# Reading a minibinder interface with a DUF4224 protein

The target is a DUF4224 domain-containing protein from Gammaproteobacteria.

Target sequence: MTTPERRHDPNPAELRTGLTAEQRQAVETLEHFGWQLRFVRRPLFRDPIPVLFDRSGERYVVLQPDGTLDESQTLKLRD

Starting binder: HRNLSKKELRELRRDKRESKKSVERVIRNHPKRIAIQFVRIIIGSLEDIMAEIDRKKYSEVYNMAENMYNDLKVKLKAMLQ

The predicted pose of the binder on its target:
């Protein structure tokens, strides 16, 4: 039974649903240093793509399914 | 200008230990090229933390961040050889 999920903010455990072991490890490590898992892209029938923001919110990183960093998508605020 | 409470200091030491273990797991479990990327990002985070901490008030927090920063700089240098 699938319902629209636009009605709740995911808690930390729900954000981690379906992450690979490598992604979970990377998230845990970055969180120790002030990064925050903010949302997860969930393309249909594909591995999730978590997105973390640094403490300042100035930068983010995208984790690939194998837990590696996709630094090409890191944003840096100009101000 | 003041030291942390006993509870706060205990929590800080625990956080440092767990952070170091987590970094070591990342380095162990990834190819060297990827581990270097993680270490660079973490070093940058520590620089930001140190820049924001009021050293005169929270010297223990600053010193622990600085200790981890220095350790990771050494590790990064070794990894780049």
């Amino acid at each position: 039974m699938t319902t629209p999920e636009r009605r709740h903010d995911p808690n930390p455990a729900e954000l981690r649903t379906g992450l690979t072991a490598e992604q979970r490890q990377a998230v845990e490590t970055l969180e120790h240093f002030g990064w925050q898992l903010r949302f997860v892209r969930r393309p249909l029938f594909r591995d999730p793509i978590p997105v973390l923001f640094d403490r300042s919110g100035e930068r983010y990183v995208v984790l690939q399914p194998d837990g590696t960093l996709d630094e090409s998508q890191t944003l840096k605020l100009r101000d | 200008h003041r030291n942390l409470s006993k509870k706060e200091l205990r929590e800080l030491r625990r956080d440092k230990r767990e952070s170091k273990k987590s970094v070591e797991r990342v380095i162990r479990n990834h190819p060297k090229r990827i581990a270097i990327q993680f270490v660079r990002i973490i070093i940058g985070s520590l620089e930001d933390i140190m820049a924001e901490i009021d050293r005169k008030k929270y010297s223990e927090v600053y010193n622990m961040a600085e200790n981890m920063y220095n350790d990771l700089k050494v590790k990064l240098k070794a990894m780049l050889q």

All structures and effects on binding described here are computed predictions rather than measurements.

## The helices facing target T29, H32 and L69

Problem: Binder S19, in helix 1, hydrogen-bonds to target H32 and rests against H32 and F33. Does S19G make a better or a worse predicted binder?

Solution: A far better one. G19 only grazes those residues, while binder D15 and K16 gain hydrogen bonds to target H32. Removing the side chain probably lets this stretch of helix settle differently against the target. This mutant becomes the parent, the design on which further changes are made.

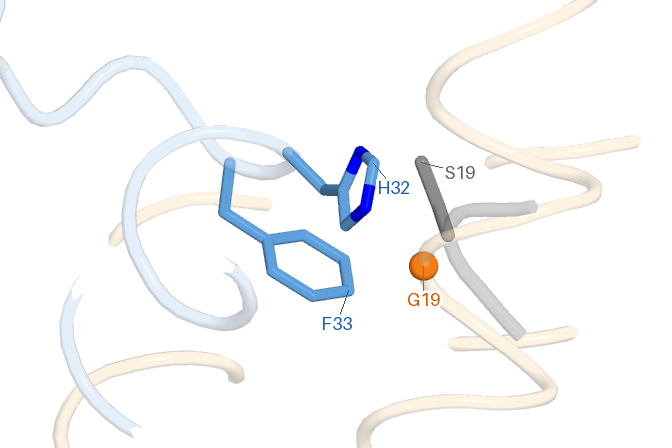
S19G beside target H32 and F33, with the old side chain gray, the new residue orange and target residues blue. Each close-up shows one of several predicted models, with close polar atoms joined by dashes; the text goes by what most predictions agree on, which may be fewer bonds.

Problem: Binder F38, in helix 2, sits against target A26, L30, T68 and L69. Is a gain, a loss or no change in binding expected from F38Y?

Solution: A large loss. Y38 hydrogen-bonds to the backbone of target G67, but binder D15 and K16 release target H32. Accommodating the hydroxyl may shift the binder.

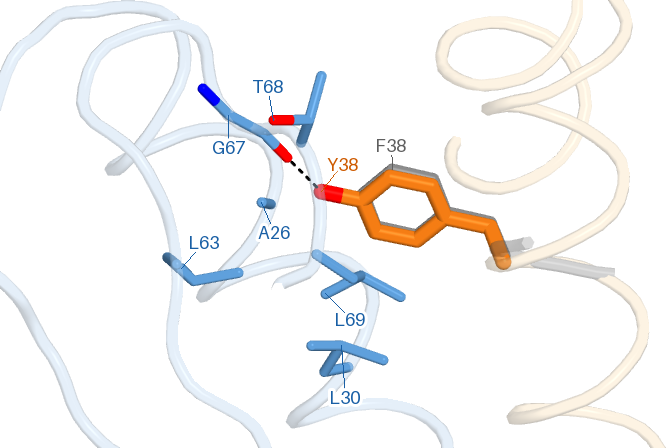
F38Y among target A26, L30, G67 and L69.

Problem: Binder V23, in helix 1, brushes target T29. Does V23L improve predicted binding?

Solution: No, it is a large regression. L23 makes firmer contact with T29, while the helix loses contacts with target H32. In this parent, the longer side chain may tilt helix 1.

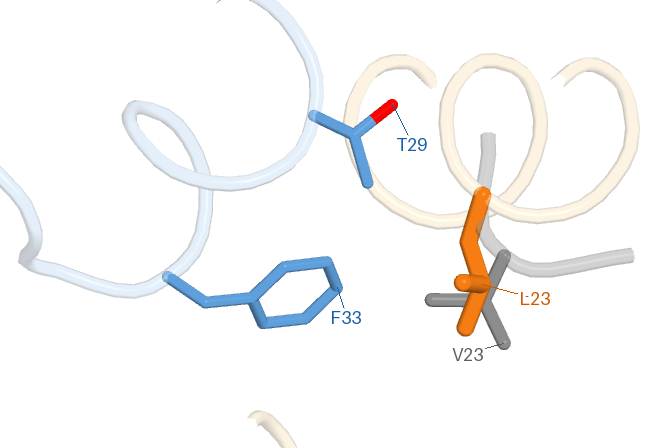
V23L with target T29 and F33.

Problem: Binder H30, in the loop after helix 1, has no stable partner on the target. True or false: the H30F mutant is predicted to bind less tightly than the parent.

Solution: True. F30 lies against target E22, Q25 and G67, but binder D15 and K16 lose their bonds to target H32. The new packing apparently does not repay the rearrangement here.

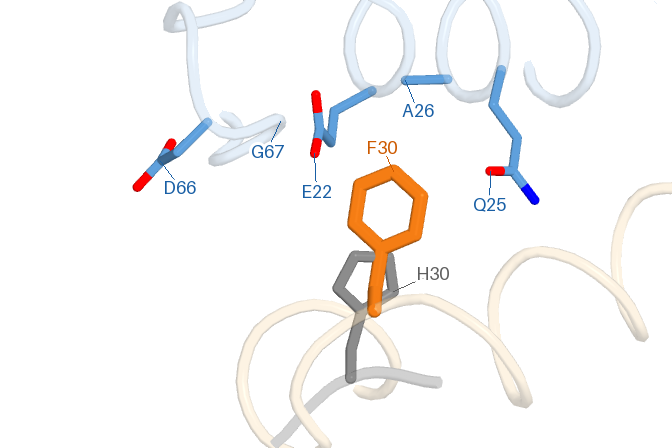
H30F near target E22, Q25 and G67.

Problem: Binder V26, in helix 1, skims target T29, and binder F38 covers the patch around target L30 and L69. Are V26A and F38N together bad news for modelled binding?

Solution: Yes, very bad news. The binder can no longer be placed reliably. Putting a small polar amide on a hydrophobic patch is a plausible cause, though the two changes cannot be separated.

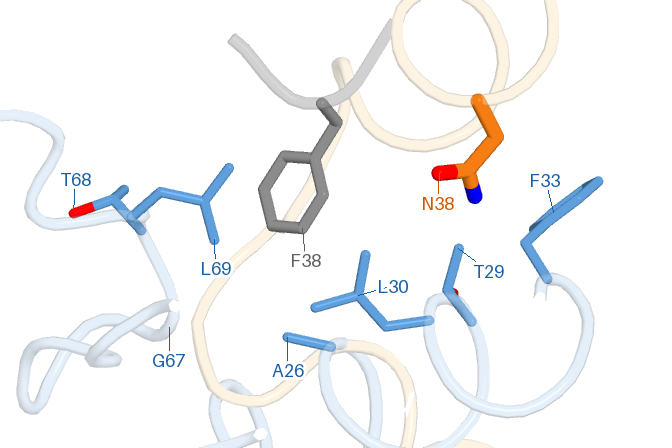
F38N overlaid on the parent's pose, with target A26, L30, F33 and L69.

Problem: Is predicted binding improved by V26L, which lengthens the binder side chain that skims target T29?

Solution: It appears not; binding worsens sharply. L26 reaches target Q25 and T29, while binder D15 and K16 leave target H32. The extra bulk may push the helix out of position.

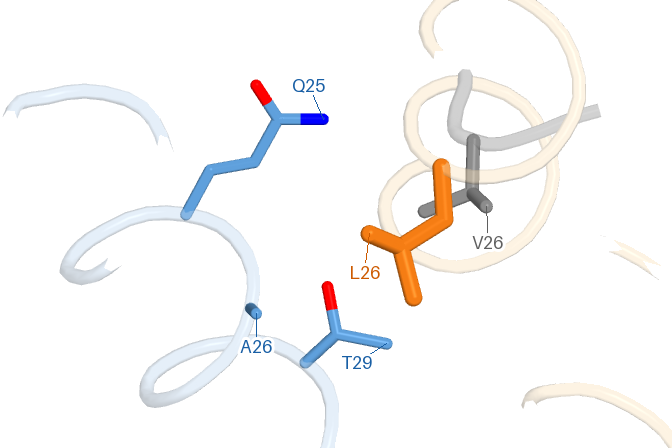
V26L beside target Q25, A26 and T29.

Problem: V26Q puts a polar side chain at that same spot beside target T29. Is the computed result a better or a worse binder?

Solution: A much worse one. Q26 also contacts target Q25 and T29, and nothing is lost elsewhere, so the contacts do not explain the result. Partly burying an amide without a hydrogen-bond partner could be costly.

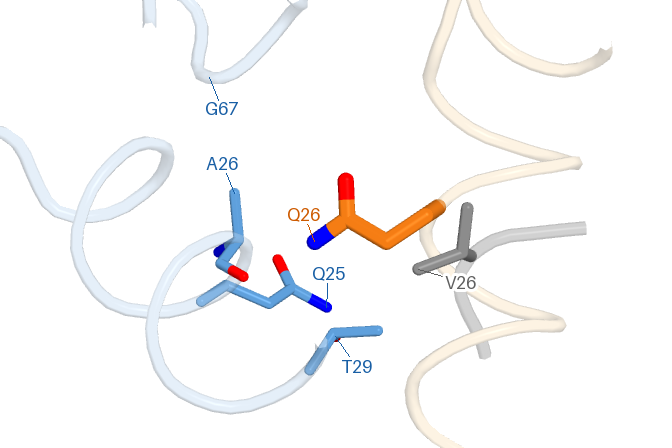
V26Q with target Q25, A26, T29 and G67.

Problem: F38W enlarges the binder ring facing target A26, L30, T68 and L69. Predicted gain, loss or no change?

Solution: A large loss. W38 touches target T29 instead of T68, and the bonds from binder D15 and K16 to target H32 disappear. The indole is probably too bulky for the parent's fit.

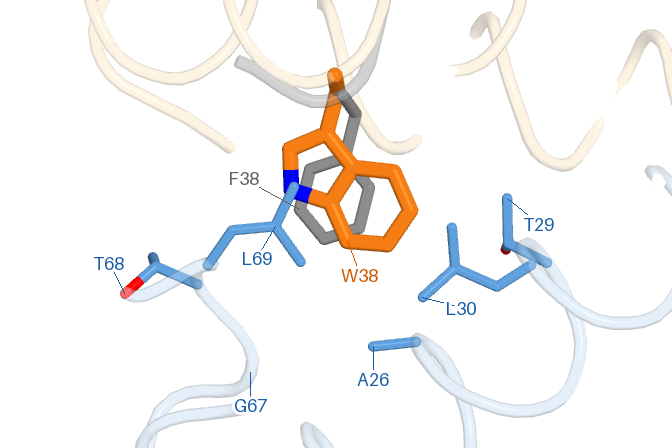
F38W among target A26, T29, L30 and L69.

## Charged positions near target R78 and H32

Problem: Binder D48, in helix 2, lies near the like-charged target D54 and forms a salt bridge with target R78. Does D48N improve modelled binding?

Solution: No, it is a steep regression. N48 only grazes target R59, and binder D15 and K16 lose target H32. The salt bridge seems to be worth more than relief from the repulsion.

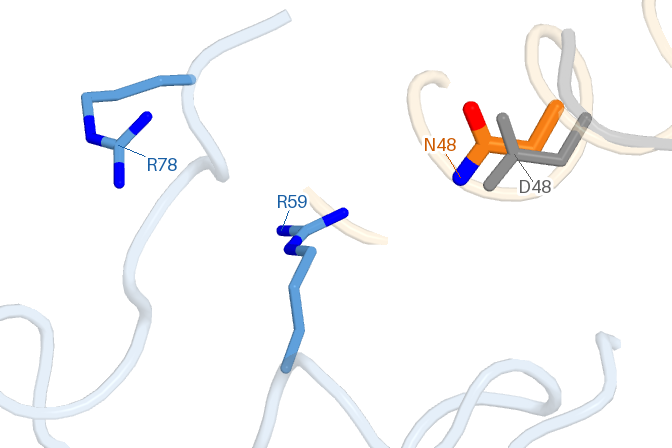
D48N with target R59 and R78.

Problem: Binder K16, in helix 1, hydrogen-bonds to the backbone of target H32. True or false: K16Y is expected to weaken binding.

Solution: True. Y16 finds no lasting contact, and binder E18 also leaves H32. A rigid ring probably cannot reach the backbone as flexible lysine does.

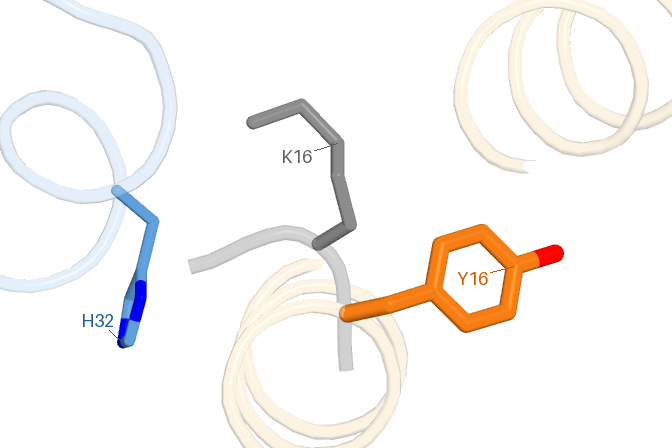
K16Y beside target H32.

Problem: D48A trims away the binder carboxylate near target D54 and R78. Is that bad news for predicted binding?

Solution: Yes, very bad news, and no dependable arrangement of the complex emerges. Together with D48N, this suggests that the parent needs the negative charge.

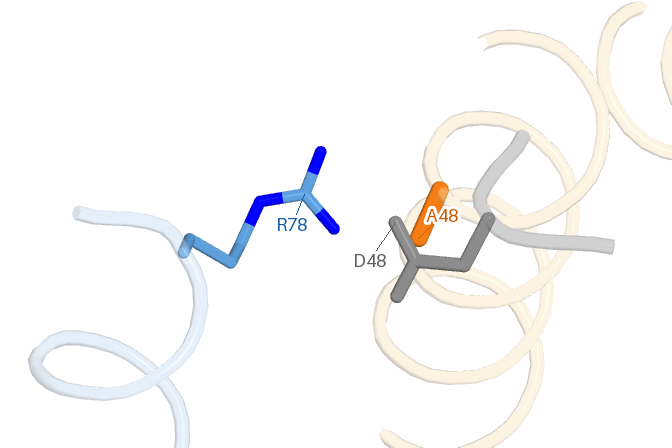
D48A with target R78.

## Packing around target T29, F33 and G67

Problem: Binder V23 brushes target T29, while binder F38 meets target A26, L30, T68 and L69. Is predicted binding improved by combining V23L and F38Y?

Solution: It appears so. L23 rests on target T29, Y38 hydrogen-bonds to the backbone of target G67, and binder Q37 bonds to that of target L69. Binder V26 also settles against target Q25 and T29. Each change alone is strongly unfavorable, so they probably support a shared adjustment of the two helices. Both join S19G in the new parent.

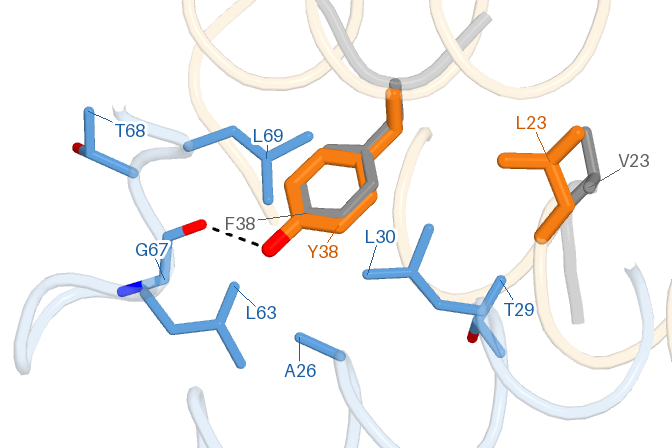
V23L and F38Y with target T29, L30, G67 and L69.

Problem: In helix 2, binder I34 lightly touches target D66, G67 and T68, and binder L46 leans on target F33. Predicted gain, loss or no change from I34V with L46I?

Solution: A loss. V34 contacts T68 and I46 keeps F33, but binder Y38 no longer packs against target G67, and packing at target H32 recedes. Either change in shape could disturb the fit.

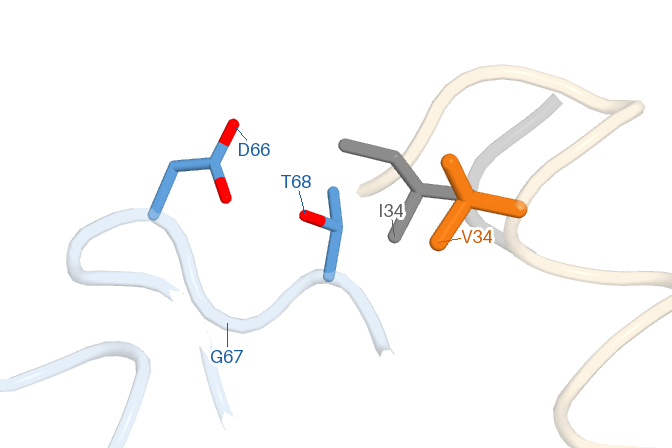
I34V beside target D66, G67 and T68.

Problem: Binder L23 rests on target T29. Does L23T improve computed binding?

Solution: No, it is a large regression, leaving the binder's placement uncertain. Threonine is short and branched like valine, which also pairs poorly with binder Y38, so leucine's reach probably matters.

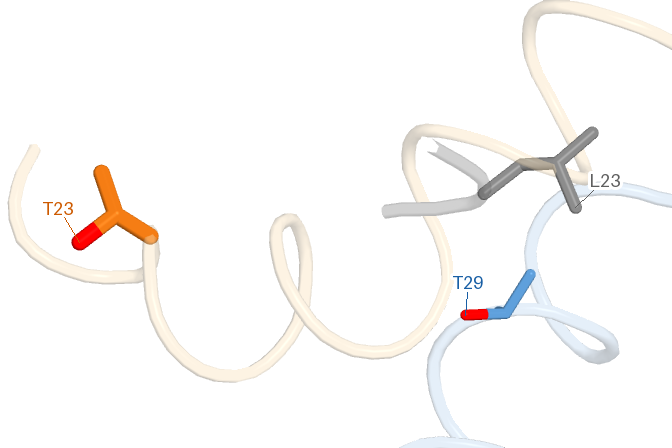
L23T overlaid on the parent's pose, beside target T29.

Problem: Binder S45, in helix 2, touches target F33 and hydrogen-bonds to target W35. True or false: S45Y lowers predicted affinity.

Solution: True. Y45 spreads over target F33, G34 and R55 but gives up the W35 bond, and binder L46 loses F33. A small hydroxyl side chain seems better suited to this space.

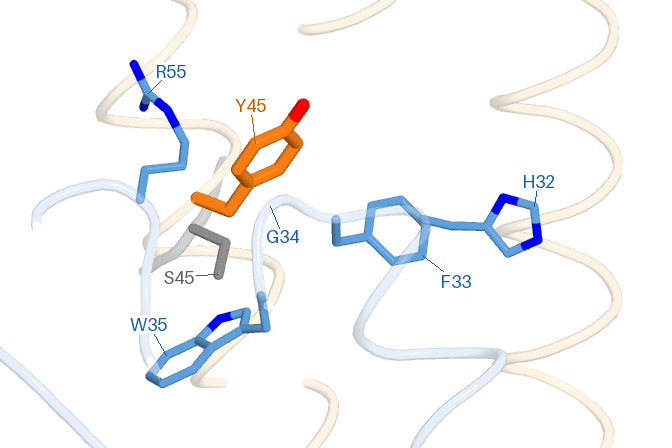
S45Y among target F33, G34, W35 and R55.

Problem: Binder R2, in the opening loop, approaches the like-charged target R55, and binder L46 contacts target F33. Are R2E and L46W together bad news for modelled binding?

Solution: Yes. E2 has no stable partner, W46 stays on F33, and binder D15 and E18 stop packing against target H32. Tryptophan may crowd the site, but neither change is tested alone.

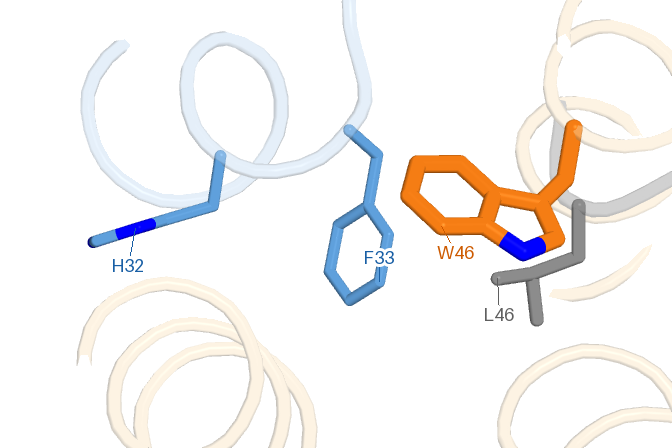
L46W beside target H32 and F33.

## The surface around target Q25 and A26

Problem: In the current parent, binder H30 grazes target E22, Q25, D66 and G67. Is predicted binding improved by H30F here?

Solution: It appears so. F30 lies against E22 and Q25, and binder S22 gains hydrogen bonds to target Q25 and T29. Binder D15 and E18 leave target H32, so those contacts are evidently dispensable here. The same change hurts the earlier parent, suggesting that binder L23 and Y38 position the loop to use the ring. H30F is carried forward.

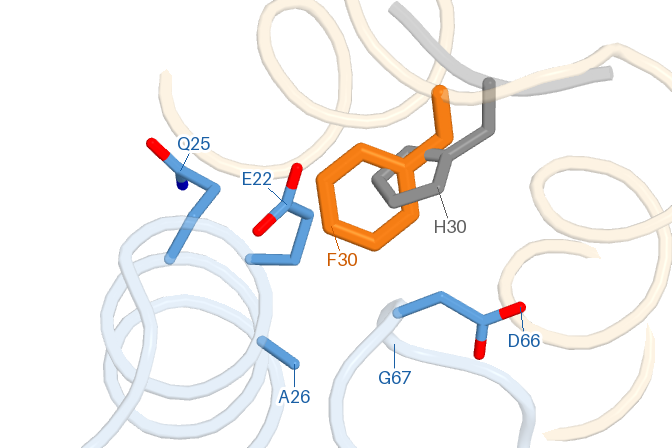
H30F with target E22, Q25, D66 and G67.

Problem: Binder E18, in helix 1, skims target H32. Binder Y38 contacts target A26, L30 and L69 and bonds to the G67 backbone. Do E18K and Y38H make a better or a worse predicted binder?

Solution: Neither; it stays comparable, and the parent is kept. H38 preserves the G67 bond but loses packing against L30 and G67, while binder D15, K16 and K18 engage target H32. The changes may offset each other, or both may be nearly neutral.

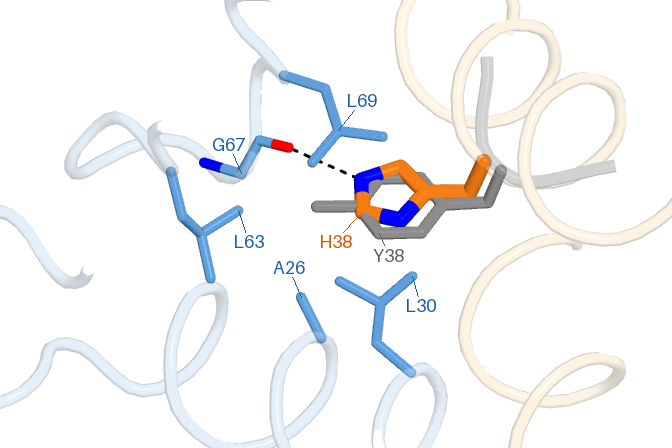
Y38H among target A26, L30, G67 and L69.

## The whole interface

The best design overall carries S19G, V23L, H30F and F38Y, and is predicted to bind far better than the start.

Final sequence: HRNLSKKELRELRRDKREGKKSLERVIRNFPKRIAIQYVRIIIGSLEDIMAEIDRKKYSEVYNMAENMYNDLKVKLKAMLQ

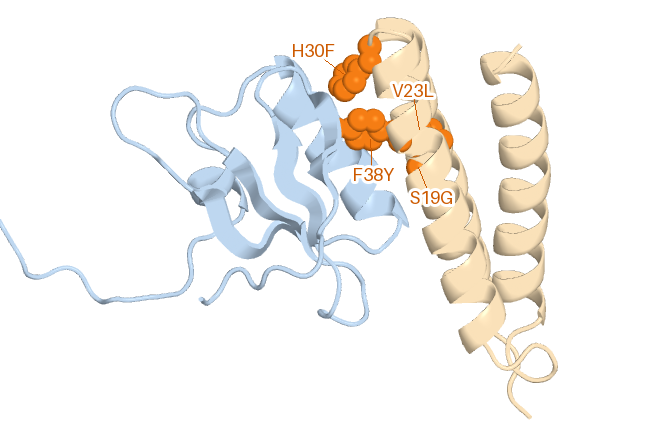
The final complex, with the target pale blue, the binder pale orange and side chains that differ from the start as orange spheres.

The predictions favor an aromatic ring at binder position 38, covering target A26, L30 and L69. Tyrosine adds a bond to the target G67 backbone, but helps only alongside binder L23 against target T29. With that pair present, binder F30 is favored against target E22 and Q25.

Elsewhere on the binder, the predictions favor compact residues: glycine at 19, valine at 26 and serine at 45, bonded to target W35. They also favor aspartate at 48, although its salt bridge to target R78 is not among the final contacts. Binder S22 bonds to target Q25 and T29, binder I42 and M68 cover target F33, and binder R25 and E52 pair with target E28 and R55, but no mutant tests these positions.

The changes to avoid, by these predictions, are longer side chains at binder position 26, tryptophan at 38, tyrosine at 16 or 45, threonine at 23 and loss of the charge at 48. Positions 23, 30 and 38 are best chosen together, because the side chain favored at one can depend on the others.